# Binding the helical face of a Pseudonocardia PE domain protein

Target, a PE domain-containing protein from Pseudonocardia (possibly a single domain): MSSSSDVLMSQISPDNVLEVGRVLSAQITAIRDSLRSAQRTRVGSCGDDPISGIATPAFQDRFERMITTHAQHQTELEEAVRRLRATAVDFELGEAAIARSFTI

Starting minibinder, 72 residues: MRRRRRRAKARLLEIIDALRRLAEEFAEEAPRFARTSPDSREAAPFFAAARIQAELYRRTLRKVLRRLFRRS

The predicted pose of the binder on its target:
């Protein structure tokens, strides 16, 4: 009989929703940039004879699938954040406050 | 207000679950790559990328939880 759900329910307020929105927007931007960097994680000297780029096609394919799958999950996370933004509208918070908090 | 809180709770739980799942998935990729690529030179940048992603999701989860539960 966990009280974690009851504690979360008691902490939900308009200000908390805005504050979480600010945190998520900033961190999602950082995560998106990191995913782009991970997508560039390949042999940096593809035009030459790169030693660190001697990966089997199967290994390279697996890494690319991992990144693509997680990029899809990142998109789902961003959509979940947009659904959280919709609850701020339900709380009748002003458009300016919502836009300042939810930058994505 | 109780209905609005219930909807907001549901959305926050979705986000928390997504963050935890993403952190775990990236954390598991490093050992998975190690098993499928015996050349550690070949795999090292991929391990680093997976670890960085896992830590970013964990950090985000900590910040969200801190905002939700530090109020008293």
């Amino acid at each position: 009989m966990s009280s974690s759900s009851d504690v979360l329910m008691s902490q939900i307020s308009p200000d908390n929703v805005l504050e979480v929105g600010r945190v998520l927007s900033a961190q999602i931007t950082a995560i998106r940039d990191s995913l782009r960097s991970a997508q560039r994680t390949r042999v940096g000297s593809c035009g030459d004879d790169p030693i660190s780029g001697i990966a089997t096609p199967a290994f390279q394919d697996r890494f690319e699938r991992m990144i693509t799958t997680h990029a899809q999950h990142q998109t789902e996370l961003e959509e979940a954040v947009r659904r959280l933004r919709a609850t701020a509208v339900d709380f009748e918070l002003g458009e300016a406050a919502i836009a300042r908090s939810f930058t994505i | 207000m109780r209905r609005r809180r219930r909807r907001a709770k549901a959305r926050l739980l979705e986000i928390i679950d997504a963050l935890r799942r993403l952190a775990e998935e990236f954390a598991e990729e490093a050992p998975r790559f190690a098993r499928t690529s015996p050349d550690s030179r070949e795999a090292a940048p991929f391990f680093a990328a997976a670890r960085i992603q896992a830590e970013l999701y964990r950090r985000t989860l900590r910040k969200v939880l801190r905002r939700l539960f530090r109020r008293s």

The binder lays two helices across a largely helical site. The target offers hydrophobic residues around I12, L84 and F91, an aromatic patch at F59 and F63, and polar side chains including Q27, S34, H70 and H73. All structures and binding effects described here are inferred by computation, not observed. Each design applies edits to the baseline, the best binder up to that point.

## The hydrophobic patches and their borders

The first design, L12R, replaces a binder leucine resting against target I12 and L84. The edit is computed to be strongly unfavorable, and the starting sequence remains the baseline. The arginine variant cannot be placed reliably on the target, probably because it would bury a charge among nonpolar side chains.

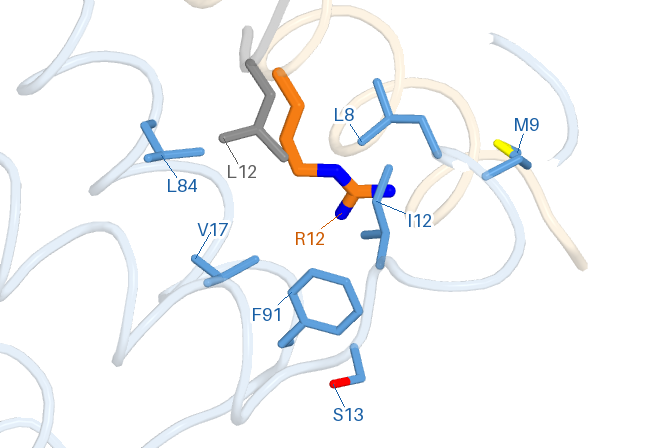
L12R overlaid on the baseline pose near target I12 and L84, with the old side chain gray, the new one orange and target residues blue. The close-ups each come from a single predicted structure, whose polar contacts are dashed; some don't hold up in repeat predictions, and the text doesn't count them.

F46I alters a binder phenylalanine that meets target T41, F59 and F63. Predicted binding is essentially unchanged, and the edit is set aside. Isoleucine loses T41 but still reaches both rings, suggesting that an aliphatic side chain can serve here.

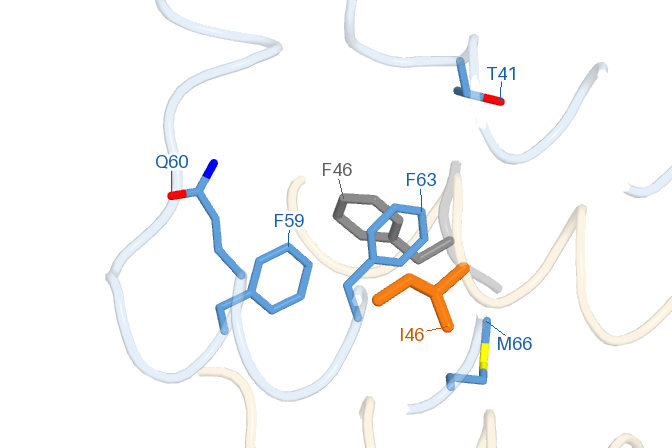
F46I beside target T41, F59 and F63.

In R5Q/Q53I, the original arginine lies along target M9, I12 and F91, while the glutamine touches target S34 and L35 and hydrogen-bonds to S34. This design is expected to be a weaker binder and is dropped. The new Q5 misses M9, and I53 keeps its neighbors but cannot form the hydrogen bond. Either edit could be responsible.

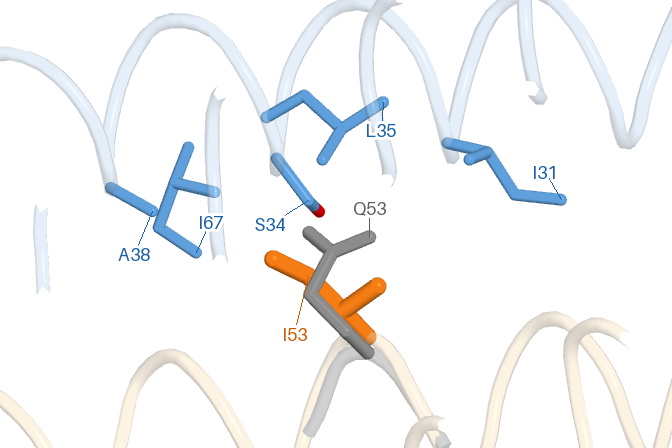
Q53I beside target I31, S34 and L35.

## Around the histidines and the outer edges

F26R exchanges a binder ring that sits against target M66 and H70. The edit is computed to be favorable and enters the baseline. Arginine stays against H70 and hydrogen-bonds to target H73, replacing the bond from binder E25, while binder E29 gains a hydrogen bond to H70. A long side chain with a polar tip seems to suit these histidines better than a hydrocarbon ring.

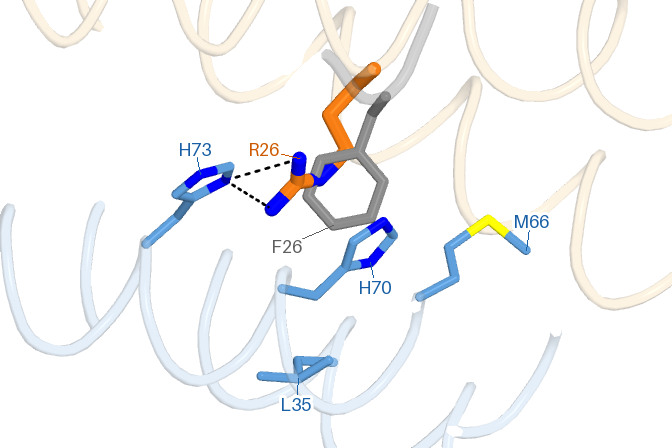
F26R beside target M66, H70 and H73.

Next comes R4L/Q53N. Binder R4 touches target D90 and F91 and hydrogen-bonds to the D90 backbone, while binder Q53 now only grazes target I31, S34, L35 and H70. The pair is computed to be unfavorable and is not kept. Leucine retains both neighbors without the backbone bond. Asparagine bonds to S34 and touches H70, but binder R26 loses its bond to H73. The lost bonds may outweigh the new one.

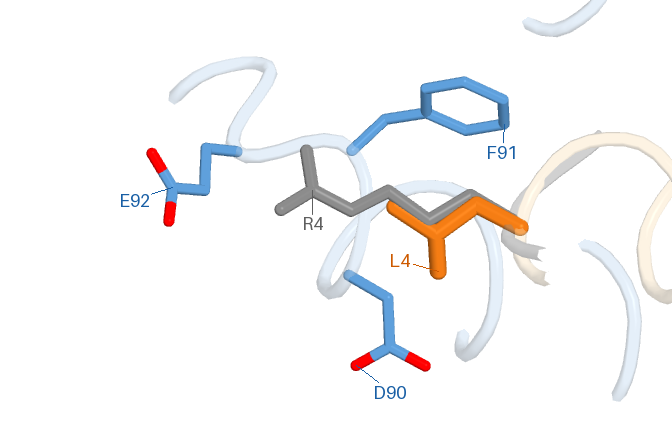
R4L beside target D90, F91 and E92.

D39W/F69S changes a binder loop aspartate that brushes target I54 and F59, and a phenylalanine lying against target V7 and L8. The result is computed to be neutral, so the baseline stands. Tryptophan spreads over target I54, A55 and F59, whereas serine gives up most of the old contact. A gain and a loss may cancel, or neither may matter much.

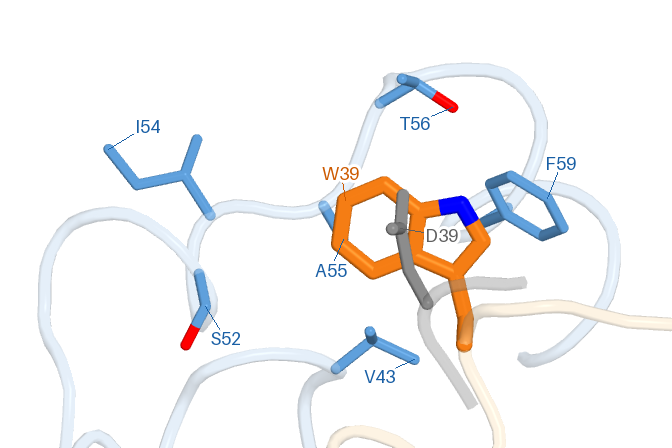
D39W beside target I54, A55 and F59.

E29D/Q53I shortens the binder glutamate that touches target M66 and H70 and hydrogen-bonds to H70, and again replaces the loosely engaged Q53. A weaker binder is expected, and both edits are discarded. Aspartate keeps the hydrogen bond and M66 but no longer lies against H70, which I53 now touches. Reduced reach at position 29 may matter, though the isoleucine could also be at fault.

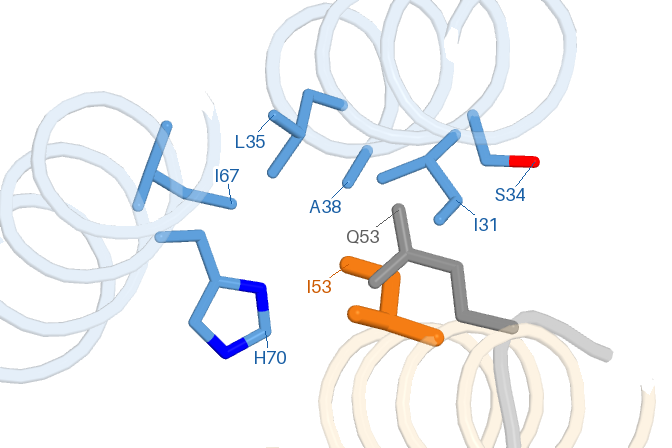
Q53I beside target S34, L35 and H70.

R5E/R26G replaces two binder arginines. R5 touches target M9, I12 and F91 and bonds to the I12 backbone, and R26 engages both target histidines. The combination is computed to be unfavorable, leaving the baseline intact. Glutamate keeps only F91, glycine makes no lasting contact, and binder E29 lets go of H70. Both losses could contribute, as could glycine's tendency to destabilize helices.

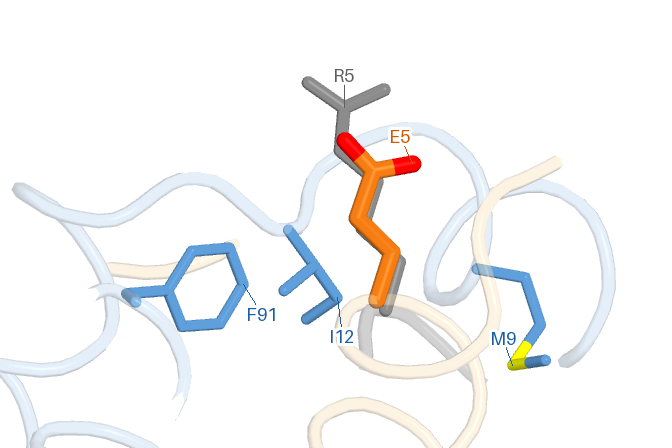
R5E beside target M9, I12 and F91.

E29I tests, on its own, the binder glutamate that spans target M66 and H70. This design is expected to be a weaker binder and is not adopted. Isoleucine retains M66 but loses H70 entirely. Like aspartate, it fails to lie against that ring, suggesting that glutamate's length helps in this baseline, perhaps along with its polar end.

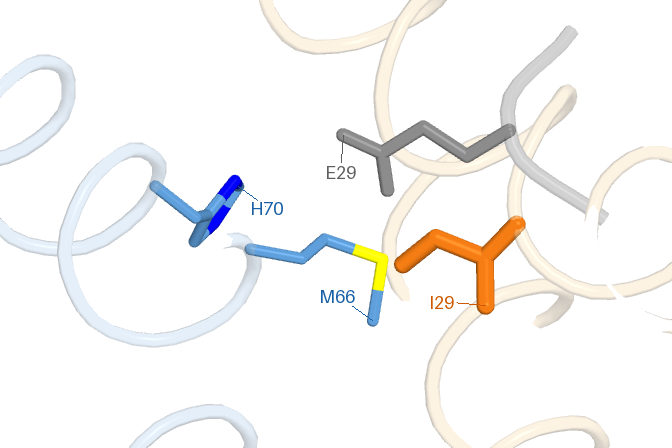
E29I beside target M66 and H70.

## Along the two binder helices

In T36V/T60S, the first binder threonine hydrogen-bonds to target R62 and the second sits against target Q27. The design is expected to be a much weaker binder and is dropped. No dependable complex emerges, so new contacts cannot be read. Valine lacks threonine's hydroxyl and serine lacks its methyl group, and either omission could be costly.

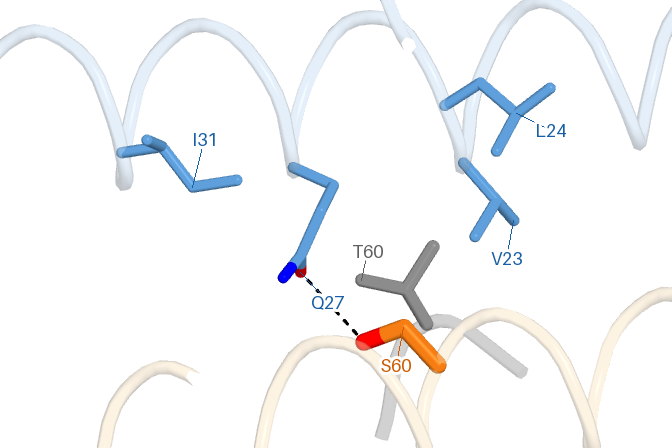
T60S with target V23, L24, Q27 and I31.

E14V/L68R replaces a binder glutamate that forms a salt bridge with target R83 and a leucine nestled against target L8 and V20. These edits are computed to be highly unfavorable and are rejected. The binding geometry again becomes uncertain. Putting a charge against nonpolar residues is a plausible cause, as with L12R, but removing the salt bridge may contribute.

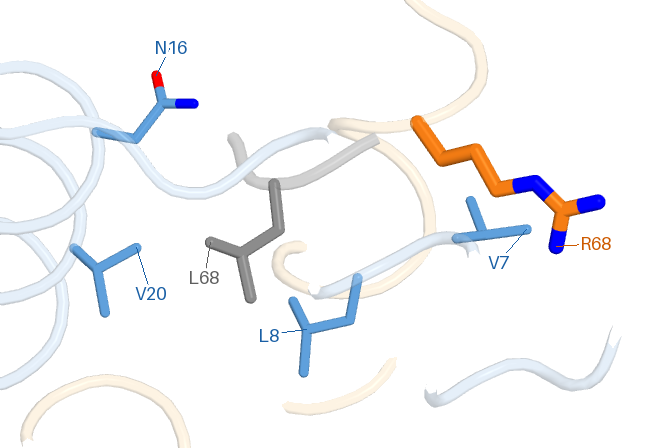
L68R overlaid on the baseline pose near target V7, L8 and V20.

I16V/F33L trims a binder isoleucine with no persistent target contact and a phenylalanine touching target F59, R62 and M66. The design is expected to be a stronger binder and becomes the baseline. Valine stays clear of the target, and leucine keeps only R62. Elsewhere, binder L13, R26 and F46 settle against target M9, H73 and F59, respectively. Smaller side chains may let the helices seat better, but the edited residues' own contacts do not explain the gain.

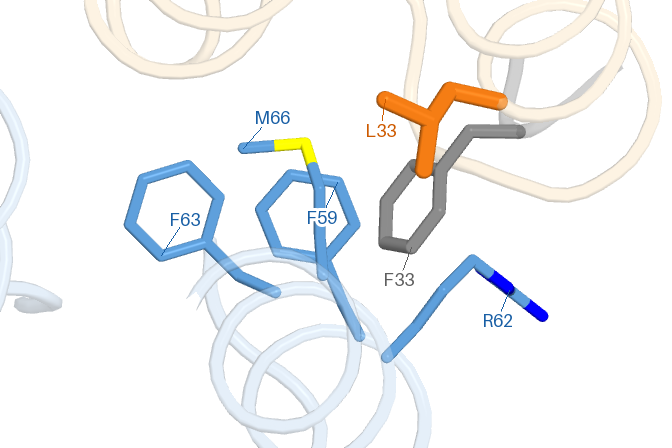
F33L beside target F59, R62, F63 and M66.

A8Y/L56T enlarges a binder alanine facing target F91 and shrinks a leucine covering target A30 and I31. The computed effect is strongly unfavorable, and neither edit survives. Tyrosine adds target I12, V17 and T87, threonine loses A30, and binder R26 disengages from H73. The bulky ring may shift the binder, or threonine may cover its hydrophobic site poorly. Added contacts evidently need not improve the prediction.

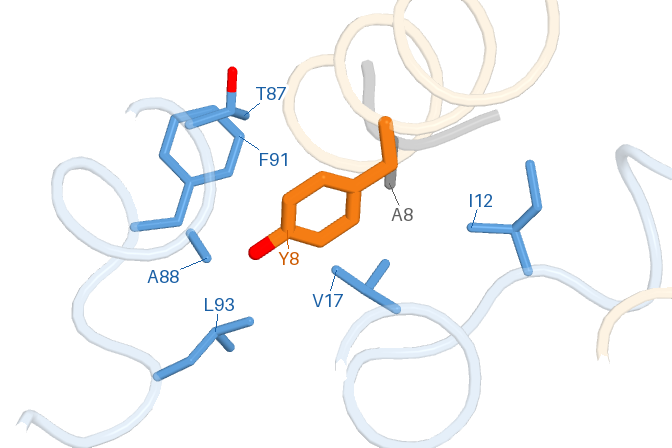
A8Y beside target I12, V17, T87 and F91.

## The L77 surface and the S34 flank

I15V shortens a binder side chain set among target L24, A80 and L84. Predicted binding hardly moves, and the baseline keeps isoleucine. Valine preserves those neighbors and adds target V81, so the pocket appears to accept either branched hydrophobic residue.

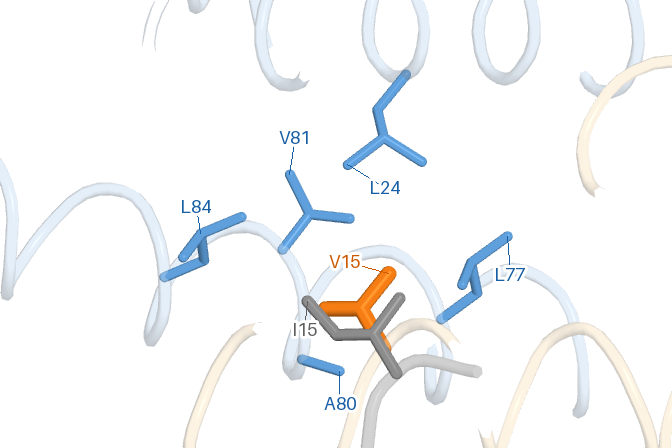
I15V among target L24, A80, V81 and L84.

P45T/I52N changes two marginal binder residues, a proline skimming target T41 and an isoleucine skimming target S34. The pair is computed to be unfavorable and is left behind. Threonine makes no stable contact, while asparagine hydrogen-bonds to S34. Binder L13 and R26 lose their close fit against target M9 and H73. Those losses, or altered helix stability, may be responsible.

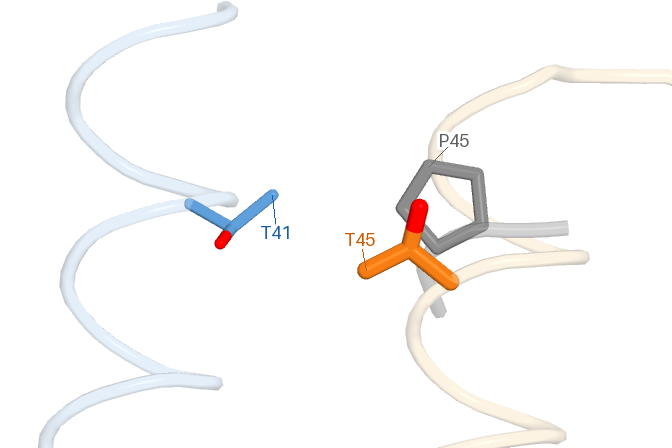
P45T near target T41.

A18L/Q53P replaces a binder alanine with no consistent target contact and the glutamine that now touches target H70 and hydrogen-bonds to target S34 and the I31 backbone. This design is expected to be a stronger binder, and both edits enter the baseline. Leucine reaches target E76 and L77, while proline keeps H70 without either hydrogen bond. Binder R21 gains a salt bridge to E76, and binder E25 bonds to H73. Leucine probably covers unused surface, though proline might also help by reshaping its helix. The bond to S34 appears dispensable in this combination.

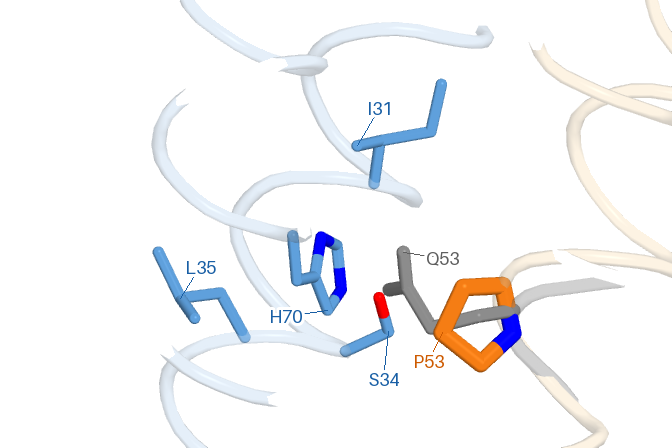
Q53P beside target I31, S34, L35 and H70.

## The assembled interface

This last design is the best overall, carrying I16V/A18L/F26R/F33L/Q53P. It is expected to be a much stronger binder than the starting sequence, and its interface is predicted with confidence.

Final sequence: MRRRRRRAKARLLEIVDLLRRLAEERAEEAPRLARTSPDSREAAPFFAAARIPAELYRRTLRKVLRRLFRRS

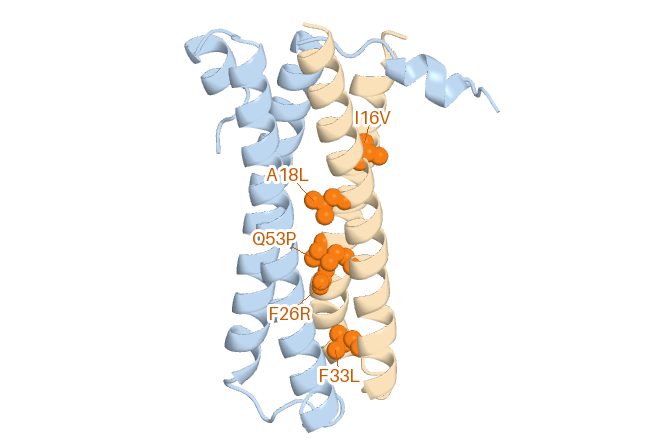
The final complex, with the target pale blue, the binder pale orange and side chains that differ from the start as orange spheres.

The predictions favor hydrophobic binder residues along the target's nonpolar surface: leucine at 12 against I12, V20 and L84, isoleucine or valine at 15 against L24 and L84, and phenylalanine or isoleucine at 46 against F59 and F63. Leucines at 18, 33, 56 and 68 extend this coverage, although their support comes from paired edits.

Around target H70 and H73, the predictions favor long polar side chains. Binder R26 has the clearest support and ends up touching both histidines and hydrogen-bonding to H73, T69 and the M66 backbone. Binder E29 is preferred to isoleucine, with its final hydrogen bond going to target T69. Salt bridges from binder R4, R21 and R70 to target E92, E76 and E19, respectively, complete the modelled interface.

The clearest thing to avoid is a charge at binder position 12. Paired edits also argue for caution with arginine at 68, a large ring at 8, and replacement of the threonines at 36 and 60. An extra hydrogen bond to target S34 is not enough to improve predicted binding in the designs that add one through asparagine.